# Mutating an antibody Fv against a putative bacterial pterin-4-alpha-carbinolamine dehydratase

The starting design was an antibody Fv with both domains resting on this bacterial protein. All structures and outcomes here were computed, and no binding was measured experimentally.

Target: MHSLRNKRCLPCEGGVPKLSLEAAKAQIQHLSDGWQLNKDGTEIVGSFSFNDFHESMGFANAVAFVANTEGHHPVLSVAWASCEVRYWTHAIHGLSENDFICAAKIDALYEQYEAPPPVCAIA

Starting design: VH: EVQLVESGGGLVQPGGSLRLSCAASGFRFKNHVMNWVRQAPGKGLEWVSYIEVINGETYYADSVKGRFTISRDNAKNSLYLQMNSLRAEDTAVYYCARKEKSYDSDGQLKIKWYWGQGTLVTVSS VL: DIVMTQSPLSLPVTPGEPASISCRSSQSLLDLLGDNWLDWYLQKPGQSPQLLIYLASNRYSGVPDRFSGSGSGTDFTLKISRVEAEDVGVYYCMQSYIDKTFGQGTRLEIK

The two are predicted to dock like this:
Amino acid sequence: MHSLRNKRCLPCEGGVPKLSLEAAKAQIQHLSDGWQLNKDGTEIVGSFSFNDFHESMGFANAVAFVANTEGHHPVLSVAWASCEVRYWTHAIHGLSENDFICAAKIDALYEQYEAPPPVCAIA
Amino acid sequence: EVQLVESGGGLVQPGGSLRLSCAASGFRFKNHVMNWVRQAPGKGLEWVSYIEVINGETYYADSVKGRFTISRDNAKNSLYLQMNSLRAEDTAVYYCARKEKSYDSDGQLKIKWYWGQGTLVTVSS
Amino acid sequence: DIVMTQSPLSLPVTPGEPASISCRSSQSLLDLLGDNWLDWYLQKPGQSPQLLIYLASNRYSGVPDRFSGSGSGTDFTLKISRVEAEDVGVYYCMQSYIDKTFGQGTRLEIK
């Protein structure tokens, strides 16, 4: 089995067929529960929660780094304690594997945010 | 630890209504898809409904569509199932369930389902 | 909906003997990454279902190695190399490729 988060986005997105709704439904199961497919299977949106705007903006910047590295960019909506990440492949008016690759890398960022902080044992 | 505790089951007449609750703890409830699964006495499992994270979008098995409504209250860490127009075939133990996803050291996806203890719904005259 | 068909529905087994349960789906559960979205569960009497095998062949943590899953696409098998008394219960396959549906269950009993 190959992990989505270890893949690289393919260039020239207009040359690939869009995923069927069925394939997209199966593919999204590789992502965290925060990702949701729209009813037509043409977009995925991820919802991520934080404690304040500083954390939300920090996350949005980390997402921007992933997007720039992969050459595949989302629409971001940043609020006080949340960040929404919306992906689709504009050239095909739907979803490609690139959308899921980027989403999986973004899940890895949020996993680091959620990781328990080190415990300082003061007895 | 993850805990899911169902309540609200009981005896109800055909055509009646009942509301099930599931109290959740030990995880960030609002970040997870939540599910209802049922099992009729002496029969197999049936996935009844689930509710998404974003905007609370909902999905239903054909057997309950139009009669059951799943909902969630993220402030109370609670999942609900409103059951209307109940029929004898709705008699079952109803379970609250959620998926846990984790990754091993090789980056491979590992999946576990957590289940509550269940609450019995009996639809009978 | 994807229909899941289990065989047999009742499986009496002598302790120490092997057991095999078949599960067939009405369409392929194989995704574009090569994963088969088929799980196996055991429900012991009076208990909630417990995960045994996920993604067709991966044994869940703490599950004895006498349990193994195999198959791809539409045909899947759960094997128990040597049945023990604690293995009594109903075994379900479940697809999660699109939505979630269970097989009818296979009741494993000691002869």

Numbering runs sequentially along each chain, without an antibody numbering scheme. VL lay along the target helix carrying Glu22, Ala26, Gln29 and His30, and reached the target's N-terminus. VH covered the loop at target Asp33, which formed a salt bridge with VH Lys101, and the strands around target Gln36. At the edge, VH Arg28 paired with target Glu114.

## VH Lys30 to His and VH Glu52 to Thr

This mutant ranked level with the start, which remained the working design. VH His30 hydrogen-bonded to target Ser49, which the lysine had only grazed. VH Thr52 kept the packing on target Gln36 and added a hydrogen bond. The extra bonds brought no net gain, perhaps because water satisfies such groups equally well.

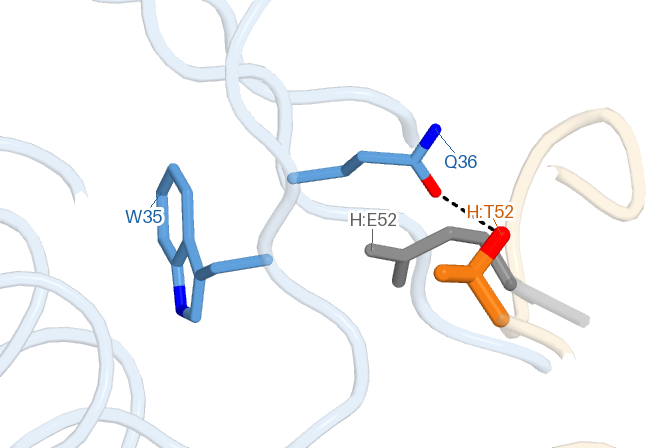
VH Glu52 to Thr beside target Trp35 and Gln36, with the old side chain gray, the new one orange and target residues blue. Here and below, any dashes link polar atoms that lie close in one sampled model; the description keeps to bonds found in a majority of the models.

## VL Asp35 to Leu and VL Ser96 to Arg

The calculation strongly disfavored this pair. VL Asp35 had rested on target Met1 and His30, and VL Ser96 had made a backbone hydrogen bond with target Gln29. The mutant could not be placed reliably, so there were no new contacts to interpret.

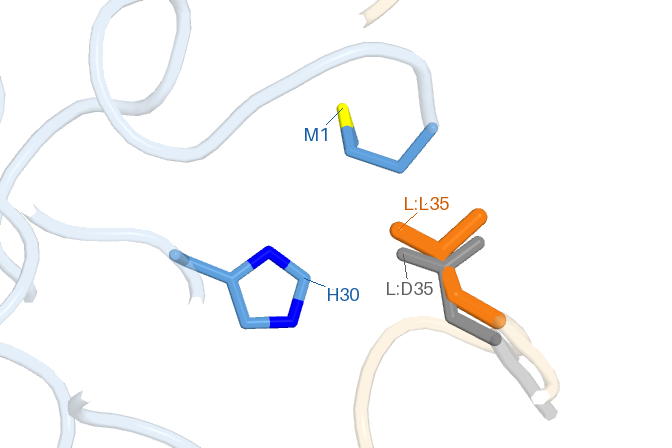
VL Asp35 to Leu with target Met1 and His30.

## VH Leu109 to Ile and VL Leu33 to Phe

These mutations ranked worse. VH position 109 stayed marginal to the interface. VL Leu33 had packed against target Leu4, Lys7 and His30, whereas the phenylalanine left Lys7 and reached Gln27 and Glu97. The salt bridge from VH Lys101 to target Asp33 also disappeared, so the larger ring may have shifted the fit.

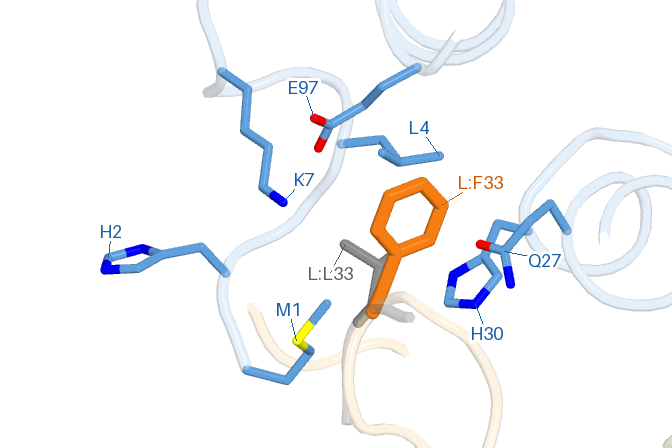
VL Leu33 to Phe among target Leu4, Lys7, Gln27, His30 and Glu97.

## VH Asn31 to Lys, VH Val33 to Ile, VH Gly107 to Asn and VL Ile98 to Val

This combination was computed to be favorable and became the working design. VH Gly107 had only brushed target Ser3. The asparagine made a backbone hydrogen bond there, packed on target Arg5 and hydrogen-bonded to target Asn6, a natural role for an amide.

VH Lys31 remained peripheral, VH Ile33 kept the contacts with target Asp33, and VL Val98 still touched target Glu22. VH Asn107 was the likeliest contributor, though it was never tested alone.

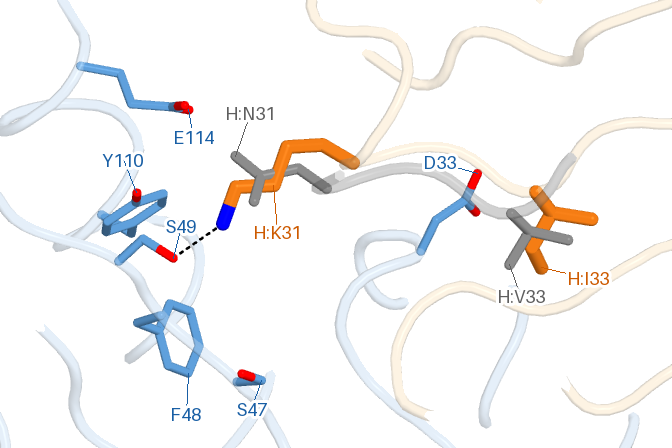
VH Asn31 to Lys and Val33 to Ile near target Asp33, Ser49 and Tyr110.

## VH Val53 to Lys and VH Lys99 to Phe

The mutant ranked far worse and gave no trustworthy pose. VH Val53 had packed on target Asp33, while VH Lys99 had sat loosely near target Gln29 and Asp33. Either added bulk or a misplaced charge could have been responsible.

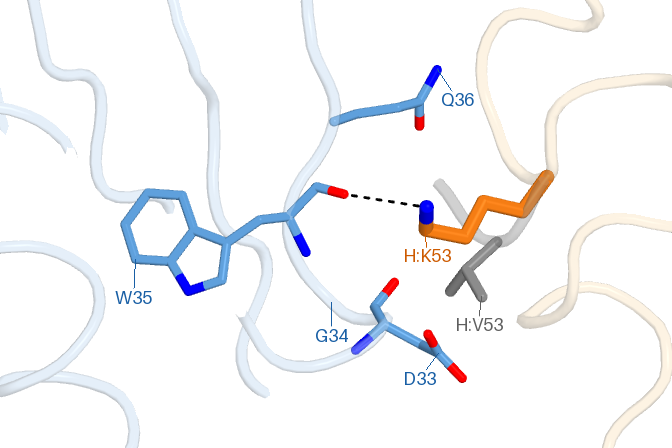
VH Val53 to Lys beside target Asp33, Gly34 and Gln36.

## VH Tyr103 to His and VL Lys100 to Tyr

The calculation favored these mutations, and both were carried forward. VH Tyr103 had packed on target Arg5 and hydrogen-bonded to the target His30 backbone. Histidine kept the packing and bonded to Arg5 instead, as a neutral imidazole can. VL position 100 went from no stable contact to grazing target Gln29. Some packing on target Met1 and Gly34 was lost, and neither mutation could be credited alone.

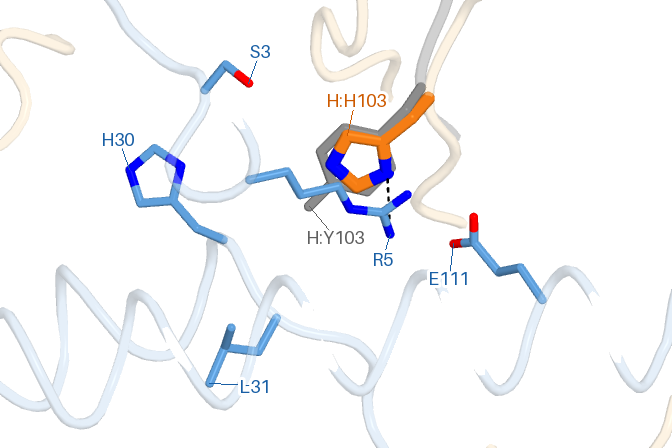
VH Tyr103 to His near target Arg5 and His30.

## VH Asn55 to Lys and VL Tyr97 to Ala

This pair was computed to be unfavorable. VH Lys55 gained a backbone hydrogen bond with target Gln36, which the asparagine had hardly reached. VL Ala97 bonded backbone to backbone with target Ala26 but lost the tyrosine's packing on target Glu22 and Ala26. Uncovering that helix surface may have cost more than the bonds returned.

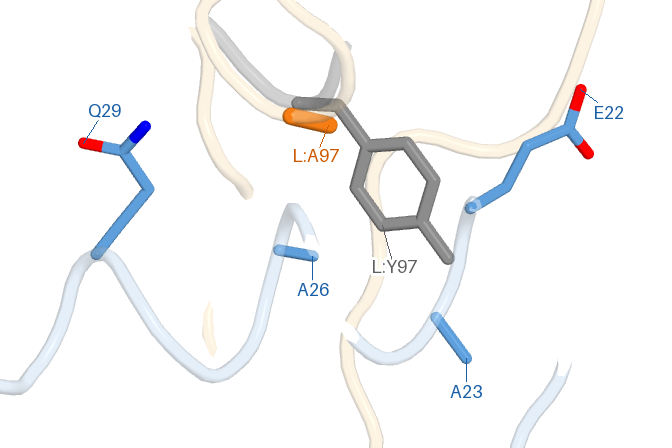
VL Tyr97 to Ala against target Glu22 and Ala26.

## VH Glu52 to His and VH Val53 to Lys

Together these ranked far worse. VH His52 packed on target Gln36 as the glutamate had. VH Lys53 kept touching target Asp33, added Gly34 and hydrogen-bonded to the Ser47 backbone. Those contacts did not explain the drop, but both mutants carrying this lysine fared badly, making it the suspect.

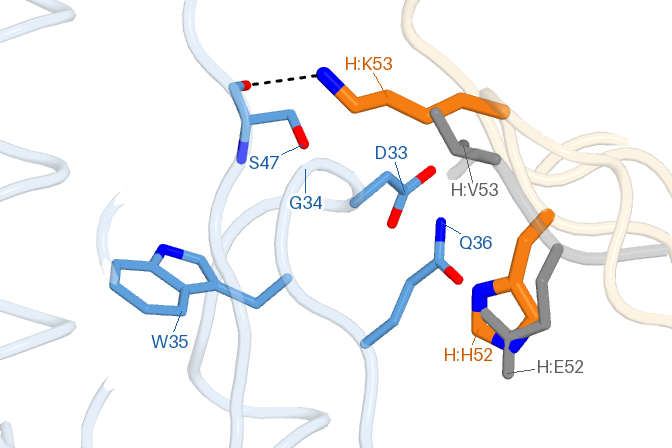
VH Glu52 to His and Val53 to Lys with target Asp33, Gly34, Gln36 and Ser47.

## VH Ile54 to Leu and VL Leu33 to Asp

The calculation disfavored this mutant. VH Leu54 held target Gln36 but lost the isoleucine's packing on Val45 and Ser47. VL Asp33 formed a salt bridge with target Lys7 and hydrogen bonds with His2 and Gln27, but gave up the leucine's packing on His30. It also approached target Glu97, where like charges may have repelled.

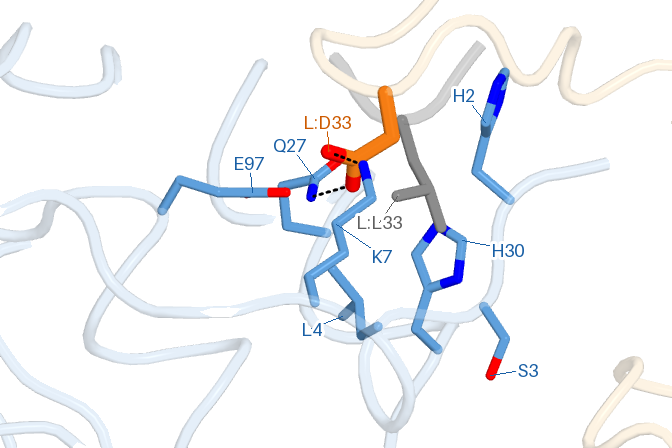
VL Leu33 to Asp among target His2, Lys7, Gln27 and Glu97.

## VL Asp31 to Leu and VL Ser96 to Asn

These mutations were computed to be strongly unfavorable. VL Leu31 packed on target Ala26, Gln27 and His30 but could not replace the aspartate's hydrogen bond to His30. At VL position 96, the backbone bond moved from target Gln29 to His30. VH also lost contacts at target Asp33 and Gln36, suggesting a disturbance across the interface.

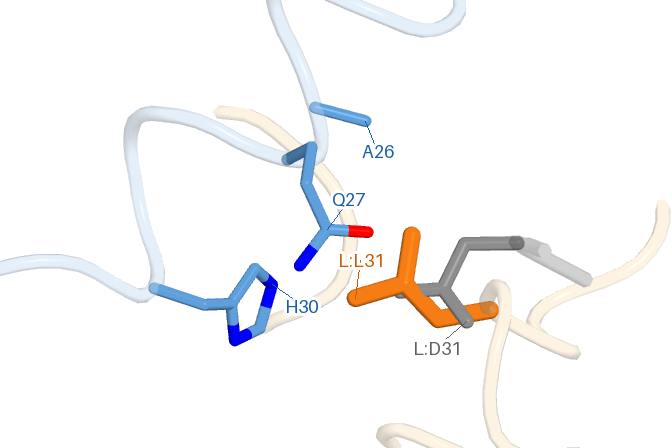
VL Asp31 to Leu beside target Ala26, Gln27 and His30.

## VH Glu57 to Ser and VL Tyr60 to Ala

This mutant ranked better and became the working design. VH Ser57 kept the glutamate's hydrogen bond to target Gln36, and VH Glu52 gained one too. VL position 60 had no lasting target contact before or after. A short, neutral partner may have eased the crowding of acids around Gln36, although an indirect VL effect remained possible.

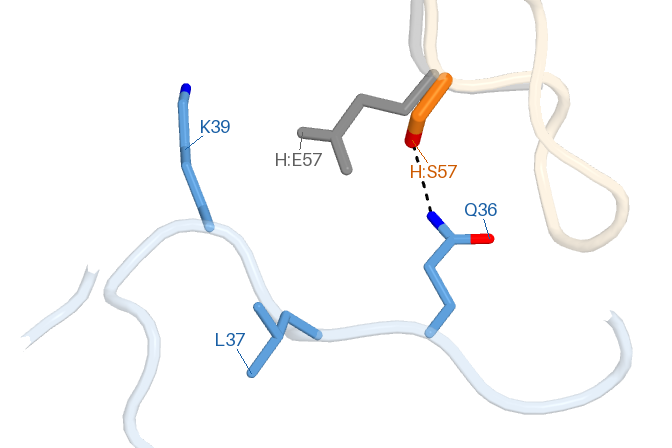
VH Glu57 to Ser near target Gln36, Leu37 and Lys39.

## VH Tyr59 to Asp and VL Trp37 to Glu

The calculation heavily disfavored the pair. VH position 59, previously without a stable contact, only skimmed target Lys25. VL Glu37 hydrogen-bonded to target His30 but lost the tryptophan's packing on Gln29 and His30. Backbone bonds to target Asn6 and Gln29 also vanished. A carboxylate was probably a poor substitute for that broad ring.

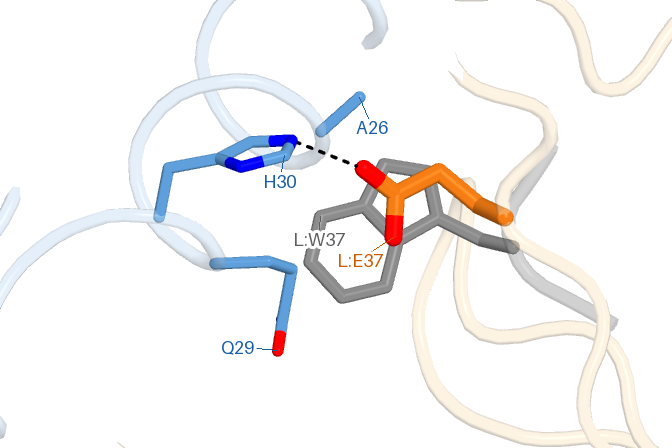
VL Trp37 to Glu against target Gln29 and His30.

## VH Ile54 to Leu and VL Asp35 to Lys

The ranking was essentially unchanged, so neither mutation was kept. VH Leu54 retained target Gln36 and Val45 but lost Ser47. VL Lys35 packed on target His2 and His30, giving up the aspartate's bonds to His2 and its packing on Met1. The tolerance of VH Leu54 here suggested that VL Asp33 had caused the earlier decline.

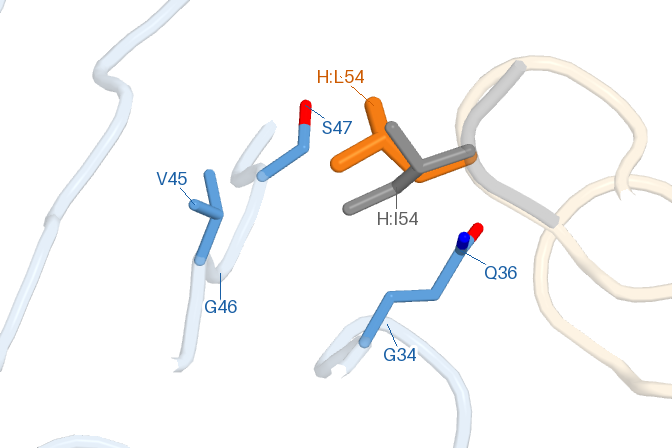
VH Ile54 to Leu with target Gln36, Val45 and Ser47.

## VL Leu33 to Met and VL Ser96 to Arg

This mutant ranked far worse. VL Met33 left the leucine's site among target His2, Ser3, Leu4, Lys7 and His30 for Leu19, Gln27 and Glu97. VL Arg96 kept the backbone bond to target Gln29 and added another hydrogen bond, but VL Gln27 lost target Glu22. Every enlargement of VL Ser96 had accompanied a steep drop, hinting at limited room.

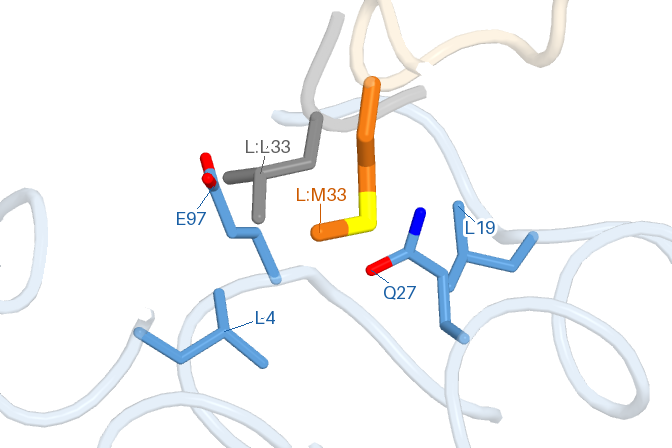
VL Leu33 to Met near target Leu4, Leu19, Gln27 and Glu97, with the old binder overlaid on the new pose.

## VH Ile54 to Pro and VL Ser96 to Gly

The calculation was indifferent to this pair, and the working design stood. VH Pro54 packed on target Gln36 and Ser47 but lost Val45 and the backbone bond to Gln36. New bonds from VH Val53 and Asn55 to Gln36 may have compensated. VL Gly96 preserved the backbone bond to target Gln29, suggesting that the serine hydroxyl was dispensable.

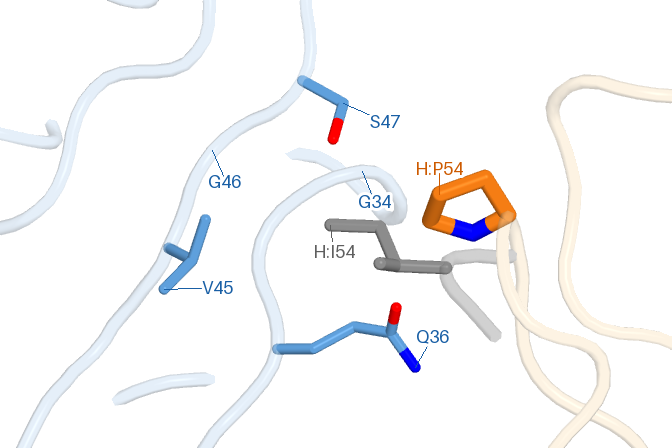
VH Ile54 to Pro beside target Gln36, Val45 and Ser47.

## VH Ile33 to Val, VL Leu33 to Phe, VL Tyr97 to Ala and VL Asp99 to Asn

This set was computed to be strongly unfavorable. VH Val33 kept its contacts with target Asp33, and VL position 99 still only grazed target Lys25. VL Phe33 shifted from target Ser3 and His30 toward Glu97 and Ile101, while VL Ala97 lost the packing on target Ala26. Both had appeared in poorer mutants before, so their costs may have added up.

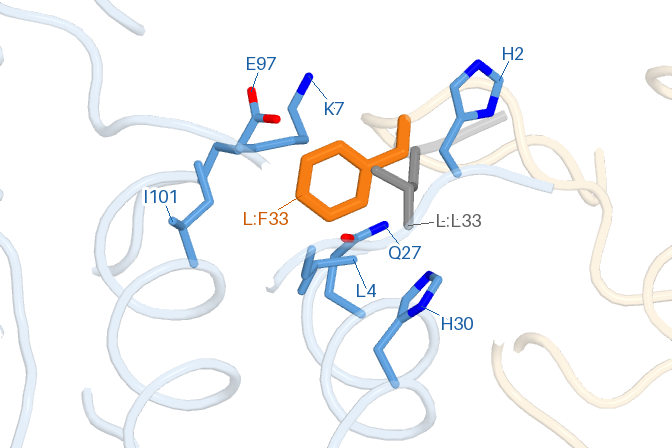
VL Leu33 to Phe among target Leu4, Lys7, His30, Glu97 and Ile101.

## What this target wants from a binder

The best design emerged from the VH Glu57 to Ser and VL Tyr60 to Ala mutant. It also carried VH Lys31, Ile33, His103 and Asn107 and VL Val98 and Tyr100. It ranked far better than the start, with a confidently predicted interface.

Final design: VH: EVQLVESGGGLVQPGGSLRLSCAASGFRFKKHIMNWVRQAPGKGLEWVSYIEVINGSTYYADSVKGRFTISRDNAKNSLYLQMNSLRAEDTAVYYCARKEKSHDSDNQLKIKWYWGQGTLVTVSS VL: DIVMTQSPLSLPVTPGEPASISCRSSQSLLDLLGDNWLDWYLQKPGQSPQLLIYLASNRASGVPDRFSGSGSGTDFTLKISRVEAEDVGVYYCMQSYVDYTFGQGTRLEIK

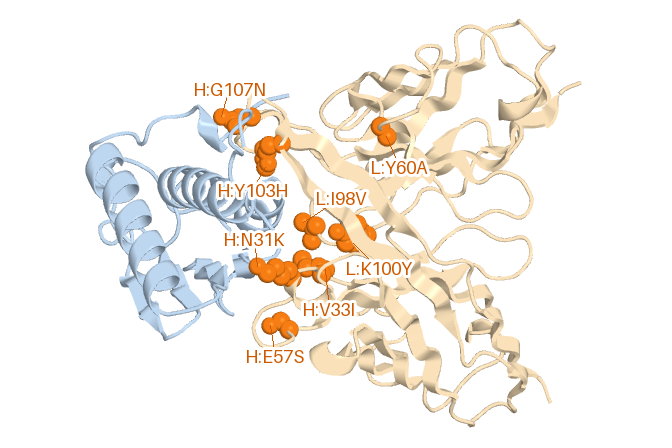
The final complex, with the target pale blue, the binder pale orange and side chains differing from the start as orange spheres.

Along the target helix, the predictions favor aromatic cover from VL Trp37 on Gln29 and His30 and from VL Tyr97 on Ala26. They also favor a hydrogen-bond acceptor at VL 31 for target His30, a small residue at VL 96, and leucine at VL 33 against target Leu4, Lys7 and His30.

On the VH side, they favor polar His103 and Asn107 at target Arg5 and Asn6, and Ser57 with Glu52 at target Gln36. Target Asp33 was held by VH Lys101, with branched hydrophobic residues at VH 33 and 53. VH 54 and VL 35 appeared more forgiving.

Since mutations always came in groups, these preferences are inferences. The predictions argue against enlarging VL Ser96, replacing VL Leu33, putting lysine at VH 53, and trading aromatic packing for an extra hydrogen bond.